# Nanobody side-chain swaps against an ABM domain-containing protein

The target was an ABM domain-containing protein from Spirosomataceae.

Target sequence: MQKILALVHLKGSSLQHYDNFAKEQINAAKHLLSERLHHFVSIGEDEILIADVWKSAEVFSKYVDILMPLALQNGFTPKAEINNLNQEVS

Starting nanobody, numbered sequentially along the chain: QVQLVETGGGLVQAGGSLRLSCATSGFTSSSRREGWYRQAPGKERELVASITYGILTIYADSVKGRFTISRDNAKNTISLEMNSLKPDDTAVYYCNIARTGDGGTDNWGQGTQVTVSS

Structure prediction before any mutation:
């Protein structure tokens, strides 16, 4: 399977809304989180940027299905893009 | 019984264009996700493009800038406009819909063949 890098932009919320969303995503999507290989979060003034590595685009798509209503409930307007992960160095 | 039917596949030369359509009639609930997947011989099925809750579009890296997913609410159809086709785009293309009211179960079409010749 082709690993992917997902870049997610969450606009329209404060850090307090992200904390609640983050807790809800663990509960709602825990059966998929073993397929998320890396998870990085940057909290800015205007948006939250999430950079994830997933085992496949299909698994990321299933994750988006679960998390979309939770993001909207917490006042986020999400945008995402995916790219193939061609190189990973530590 | 709910059926999804893909149309618009065929044989096309590299650099050409095709438009796939998926009729979604017979569904009575809102869609959570609507999309297109493809499977080439000897490969796993892969995401091509999707729309989630009518808001979030996702394109596979290999089709960005060349393919466009759209929905016609009046006709209840989902389309995939495919431009600048490459031999690597050769696959069976499947429509997929996940509904909000179906307990999360996916609905798949039977597929339409797209063949891109050199």

All structures and binding outcomes described here were computed, and none was measured.

## Contacts around target Phe60 and Asp65

The first candidate, I58M, changed a CDR2 isoleucine that packed against target Phe60, Val64 and Ile82. Its predicted binding fell below that of the starting design, and it had no reliable pose. Methionine is also hydrophobic, but its flexible, unbranched chain may have suited this patch less well.

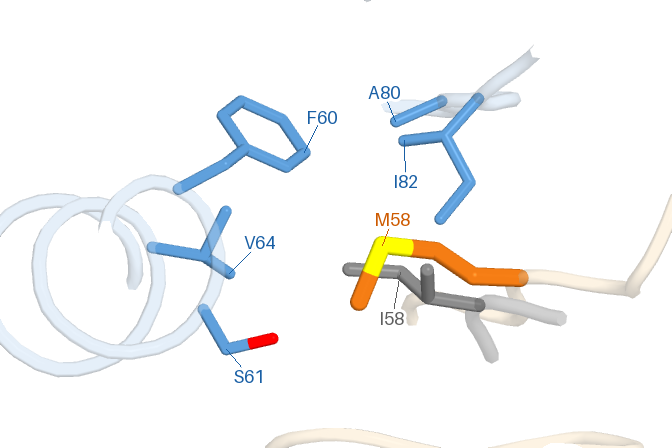
The I58M swap beside target Phe60, Val64 and Ile82, with the old side chain in gray, the new one in orange and target residues in blue. The close-ups each come from a single predicted structure, whose polar contacts are dashed; the text goes by what most predictions agree on, which may be fewer bonds.

R33Y replaced a CDR1 arginine that lay against target Asp65 and formed a salt bridge with it. This variant was expected to bind less strongly than the starting design. Its placement was uncertain, but tyrosine has no positive charge, so loss of the salt bridge was a likely cause.

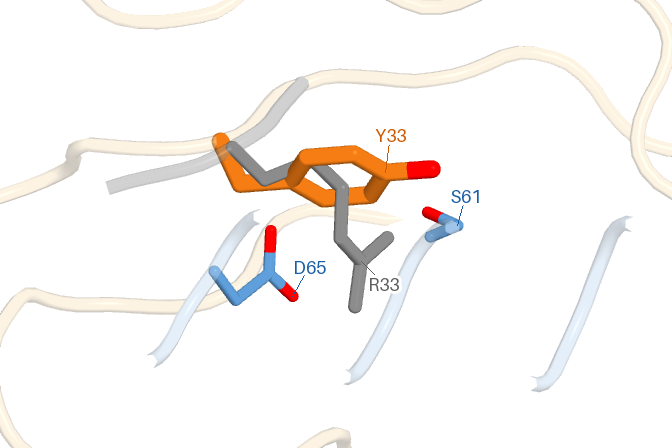
R33Y, laid onto the earlier pose, near target Ser61 and Asp65.

Y59L altered a CDR2 tyrosine that only grazed target Ile82. Predicted affinity was essentially unaltered, and the starting design was kept. Although the variant could not be placed with confidence, the result suggested that the ring contributed little.

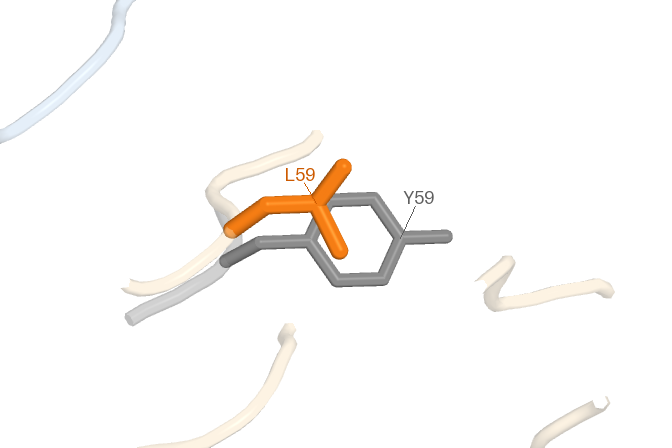
The Y59L swap, with no target residue close enough to be drawn.

## CDR2 against target Val64 and Met68

L56Q put an amide in place of a CDR2 leucine that touched target Val64, Met68, Lys79 and Ala80. In prediction, it was about level with the best design so far, and it was not adopted. Gln56 kept all but the Val64 contact and hydrogen-bonded to the Ala80 backbone. Binder Ile58 gained target Ser61, while binder Arg32 and Thr52 stopped packing on target Asp65 and Val64, respectively. The new hydrogen bond may have offset the lost packing.

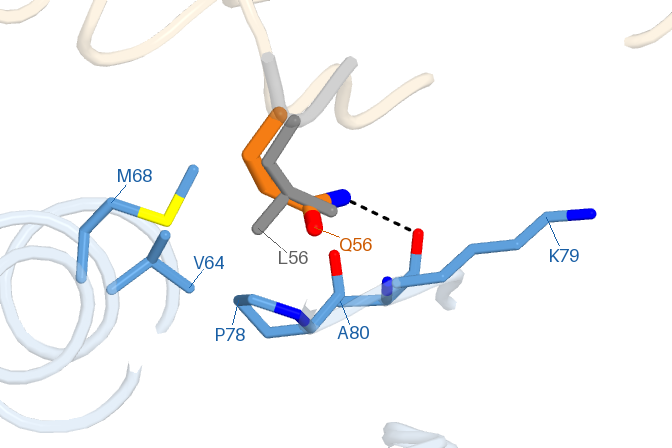
L56Q among target Val64, Met68, Lys79 and Ala80.

T52V changed a CDR2 threonine that rested on target Val64 and Met68. The modelled variant probably bound less strongly, and no dependable pose emerged. Valine has nearly the shape of threonine but lacks its hydroxyl, which hinted that this group mattered even beside hydrophobic neighbours.

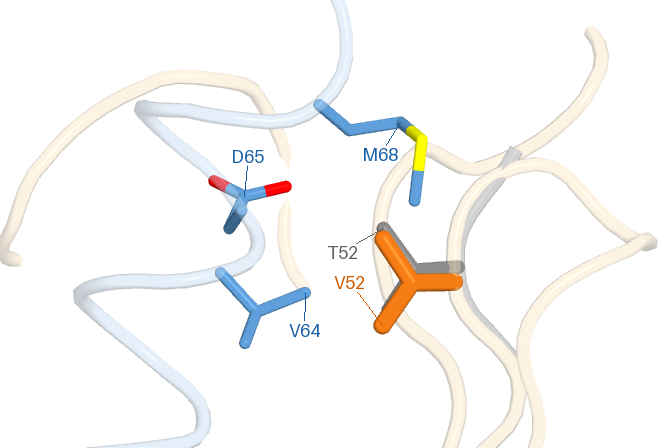
T52V beside target Val64, Asp65 and Met68.

L56N placed a shorter amide at the leucine lying across target Val64, Met68, Lys79 and Ala80. Predicted affinity was compromised, and the binding mode was unresolved. Asparagine is one carbon shorter than glutamine, so it may have given up leucine's packing without reaching the target backbone in compensation.

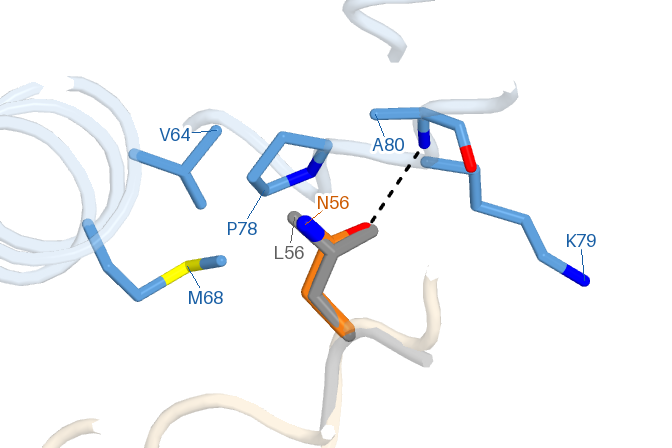
L56N among target Val64, Met68, Lys79 and Ala80.

T52N offered a different polar group at the threonine touching target Val64 and Met68. The computed result was a regression from the best design so far, with no trustworthy pose. Polarity alone thus seemed insufficient, and the site may have needed threonine's compact shape together with its hydroxyl.

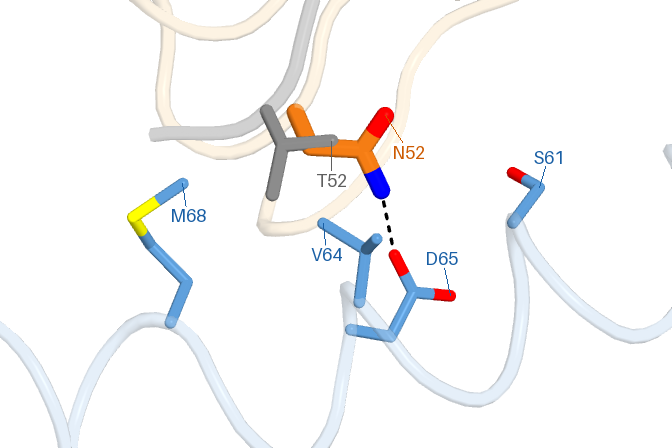
T52N beside target Ser61, Val64, Asp65 and Met68.

I58L moved the branch point of the side chain that met target Phe60, Val64 and Ile82. This variant was predicted to bind more strongly and became the best design so far. Leu58 kept Phe60 and exchanged the other contacts for Ala80. Binder Arg32 no longer packed on target Asp65, nor binder Leu56 on target Lys79. Because contacts were lost overall, the gain probably reflected a better fit of leucine's shape.

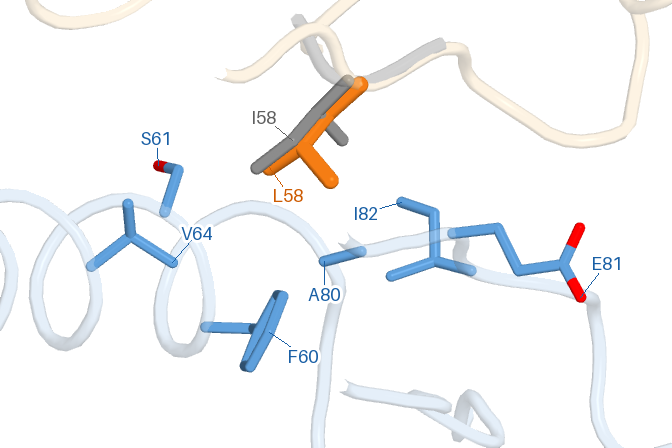
I58L near target Phe60, Val64, Ala80 and Ile82.

## Binder Arg33 and Leu56

With I58L carried forward, R33L substituted an aliphatic side chain for the arginine paired with target Asp65. Predicted affinity was severely compromised, and the complex could not be modelled reliably. Leucine, like tyrosine, could not answer the aspartate's negative charge, which again pointed to the salt bridge.

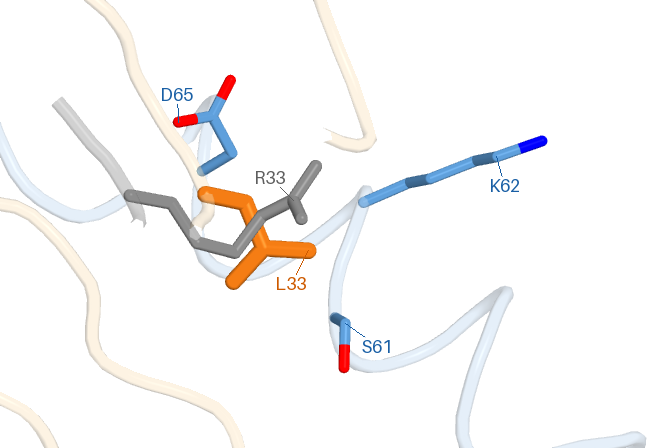
R33L near target Ser61, Lys62 and Asp65.

L56S shortened the binder leucine, which in this design touched target Val64, Met68, Pro78 and Ala80. The prediction was a large step back from the best design so far. No convincing pose was found, but a small polar serine would be expected to leave much of this hydrophobic surface uncovered.

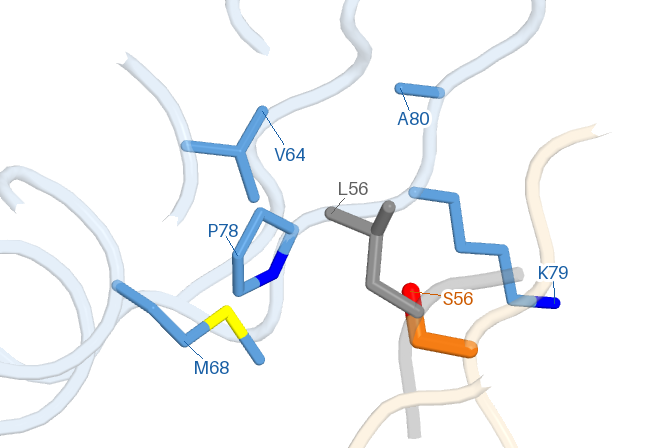
L56S, laid onto the earlier pose, near target Val64, Met68, Pro78 and Ala80.

L56Y set an aromatic ring at the same position, where leucine met target Val64, Met68, Pro78 and Ala80. The variant was expected to bind far less strongly, and its orientation remained in doubt. Tyrosine may have been too bulky and rigid for a space that accepted leucine and, earlier, glutamine.

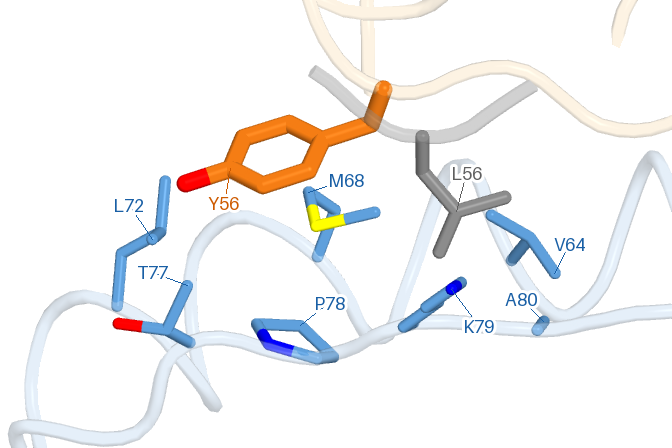
L56Y among target Val64, Met68, Leu72, Pro78 and Ala80.

## CDR3 and the neighbouring loops

G101I added a hydrophobic side chain to a CDR3 glycine that had no consistent contact with the target. Computed affinity was about the same, and the swap was not kept. Ile101 made no lasting contact either, so the added bulk apparently found nothing to pack against.

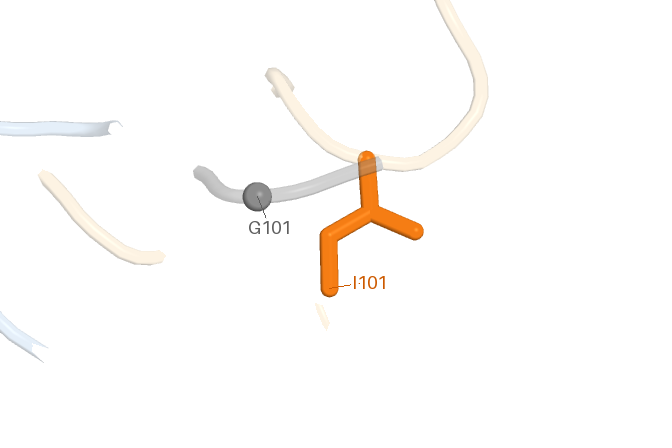
G101I, with the old binder laid onto the new pose and no target residue close enough to be drawn.

L56P introduced proline at the CDR2 leucine contacting target Val64, Met68, Pro78 and Ala80. Predicted binding fell far below that of the best design so far, and the pose was unreliable. Proline lacks leucine's reach and restricts the backbone, so it could have both removed packing and distorted the loop.

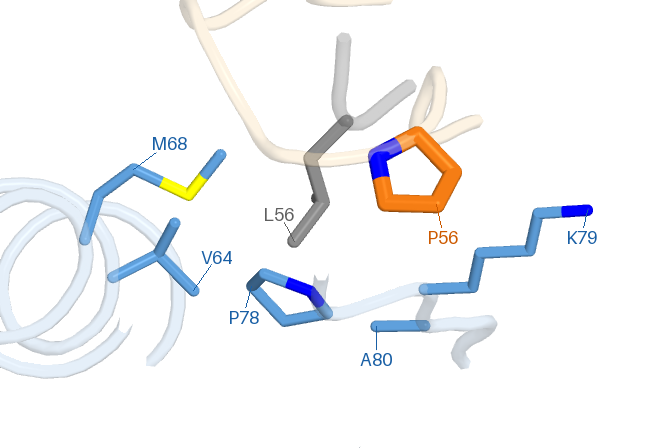
L56P, laid onto the earlier pose, near target Val64, Met68, Pro78 and Ala80.

D102V removed the charge from a CDR3 aspartate with no stable partner on the target. According to the prediction, this variant probably bound more strongly, and it became the best design so far. Val102 only brushed target Ala28, while binder Asp61, in the framework, gained a hydrogen bond to the backbone of target Asn84. These small changes did not fully explain the gain. Removing an unpaired negative charge may have helped the loop settle near the target.

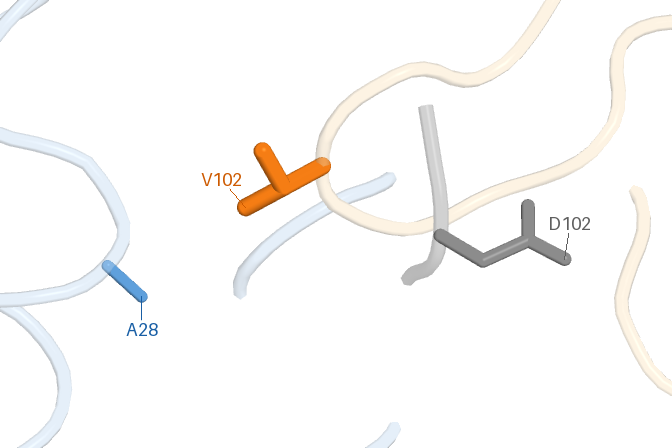
D102V near target Ala28, with the old binder laid onto the new pose.

In the design carrying I58L and D102V, R33F replaced the arginine that bridged to target Asp65. Modelled affinity dropped sharply, and no pose could be trusted. Tyrosine, leucine and phenylalanine had now all fared poorly here, suggesting that neither aromatic nor aliphatic packing could stand in for the charge pair.

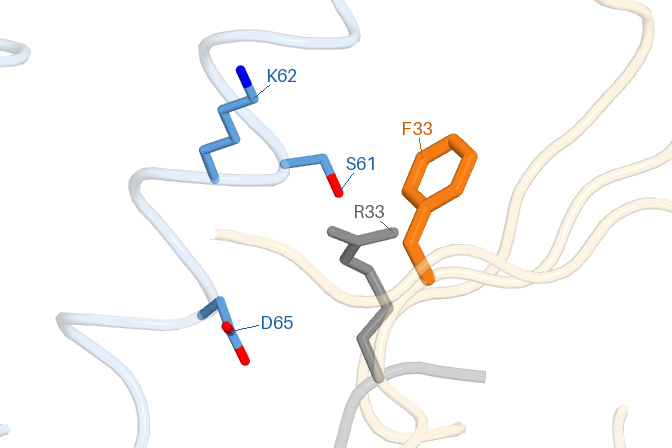
R33F near target Ser61, Lys62 and Asp65.

## CDR2 along the target helix and strand

T52I enlarged the binder threonine that sat on target Val64 and Met68. This candidate was a predicted regression from the best design so far. Ile52 kept those contacts and added target Ser61 and Asp65. Binder Arg32 gained packing and a salt bridge with target Asp65, and binder Arg33 packed on target Ser61. However, binder Tyr53, Ile55 and Leu56 lost target Leu72, Met68 and Val64, respectively. The larger side chain, lacking a hydroxyl, may have shifted the rest of CDR2, so the new contacts brought no net benefit.

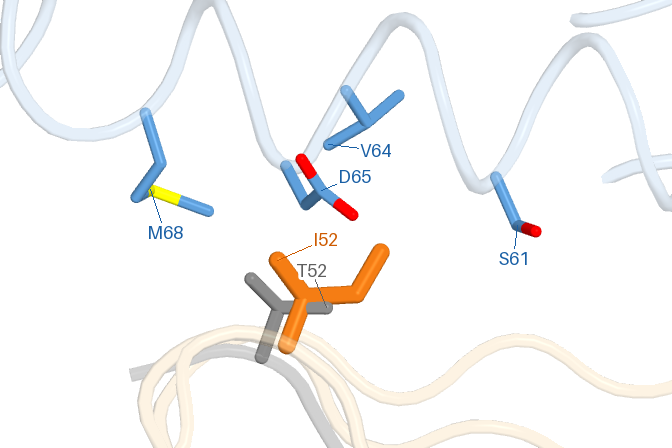
T52I against target Ser61, Val64, Asp65 and Met68.

Y53L exchanged a CDR2 tyrosine that lay over target Met68, Pro69 and Leu72. The variant was expected to bind more strongly and became the best design so far. Leu53 retained Met68 and Pro69 but not Leu72, and binder Leu56 lost target Val64. The contacts alone did not account for the improvement, although a smaller aliphatic group may have sat more easily on this nonpolar stretch of helix.

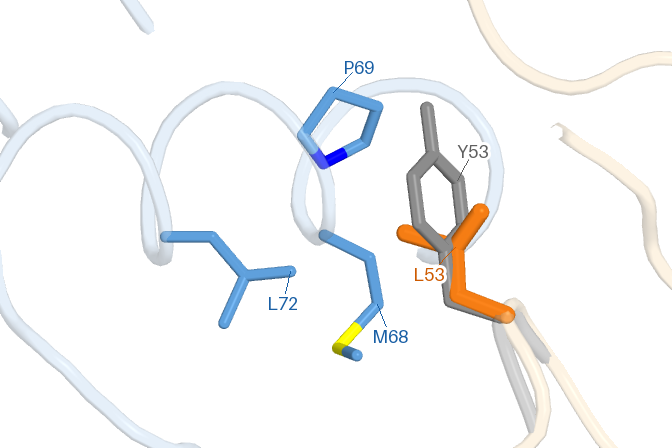
Y53L beside target Met68, Pro69 and Leu72.

With Y53L also retained, L58N put an amide at the binder leucine packed against target Phe60 and Ala80. Predicted affinity was heavily compromised, and the variant had no well-defined placement. Asparagine resembles leucine in outline but is polar, and burying it against these nonpolar residues was probably costly.

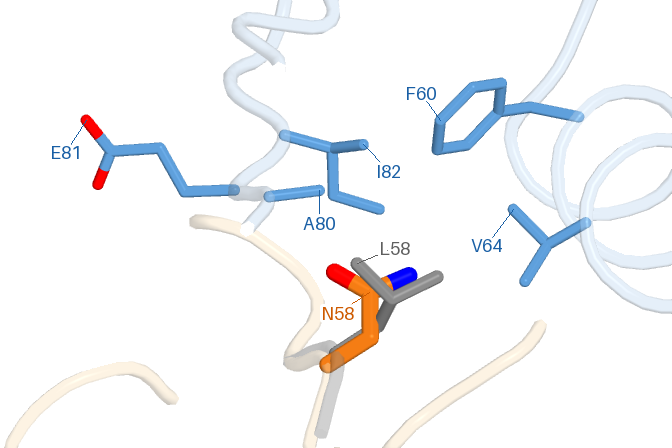
L58N, laid onto the earlier pose, near target Phe60, Val64, Ala80 and Ile82.

Y59T trimmed the binder tyrosine that made glancing contact with target Ile82. The computed outcome was no real change from the best design so far, and the swap was not adopted. Thr59 touched Ile82 just as lightly, and binder Leu58 gained target Ser61. Together with Y59L, this suggested a tolerant position at the edge of the interface.

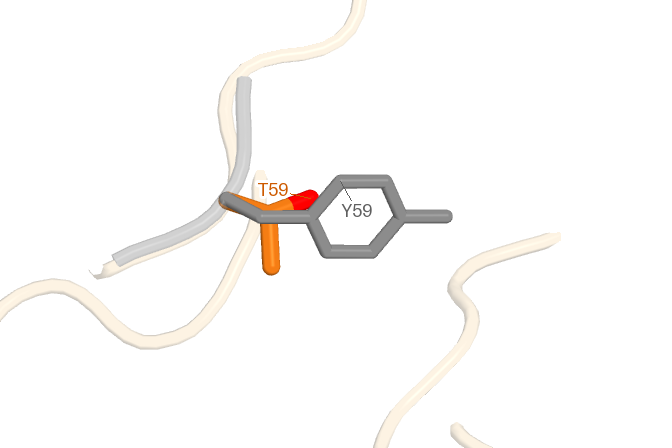
The Y59T swap, with no target residue near enough to be shown.

## The interface as a whole

The best design overall carried I58L, D102V and Y53L. It was predicted to bind far better than the starting nanobody, and its interface was modelled with confidence.

Final sequence: QVQLVETGGGLVQAGGSLRLSCATSGFTSSSRREGWYRQAPGKERELVASITLGILTLYADSVKGRFTISRDNAKNTISLEMNSLKPDDTAVYYCNIARTGVGGTDNWGQGTQVTVSS

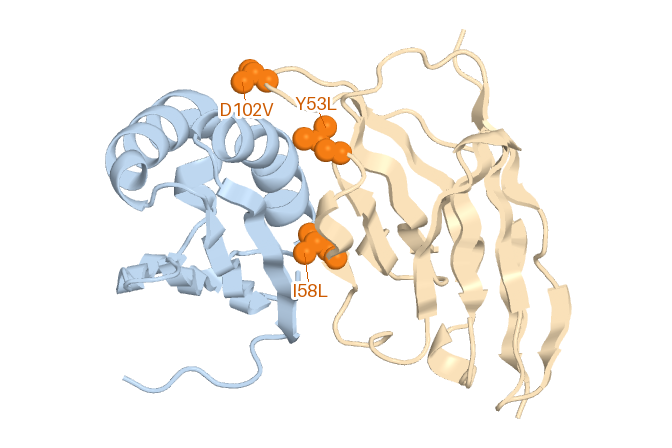
The whole final complex, with the target in pale blue, the binder in pale orange and the side chains that differ from the start as orange spheres.

The predictions favored a mostly aliphatic CDR2 spread over the target's hydrophobic face. Binder Thr52, Leu53, Ile55 and Leu56 surrounded target Met68 and between them reached Val64, Pro69, Leu72, Pro78 and Ala80, while binder Leu58 covered target Phe60 and Ala80. Leucine was preferred to tyrosine at position 53 and to isoleucine at 58, where methionine and asparagine were unfavorable. Position 56 suited leucine and tolerated glutamine, while position 52 did best with threonine.

Polar contacts flanked this core. Binder Arg33 formed a salt bridge with target Asp65 and a hydrogen bond with target Ser61, and its positive charge appeared important despite the like charge of target Lys62 nearby. In the framework, binder Asp61 met target Asn83 and Asn84, and binder Lys64 paired with target Glu81 and hydrogen-bonded to target Asn83 and the Ile82 backbone. These framework positions were not varied.

In the final model, CDR3 also engaged the target helix. Binder Thr100 packed on target Asp65, binder Gly101 made a backbone hydrogen bond to that residue, binder Val102 lay against target Ile66, and binder Asp106 paired with target Lys62. Valine was favored over aspartate at position 102, whereas the swaps at 59 and 101 made little difference.

Against this target, the predictions favored keeping Arg33 and Thr52, with leucines at binder positions 53, 56 and 58 and valine at 102. They argued against uncharged replacements at 33, short polar, aromatic or proline residues at 56, and an amide at 58.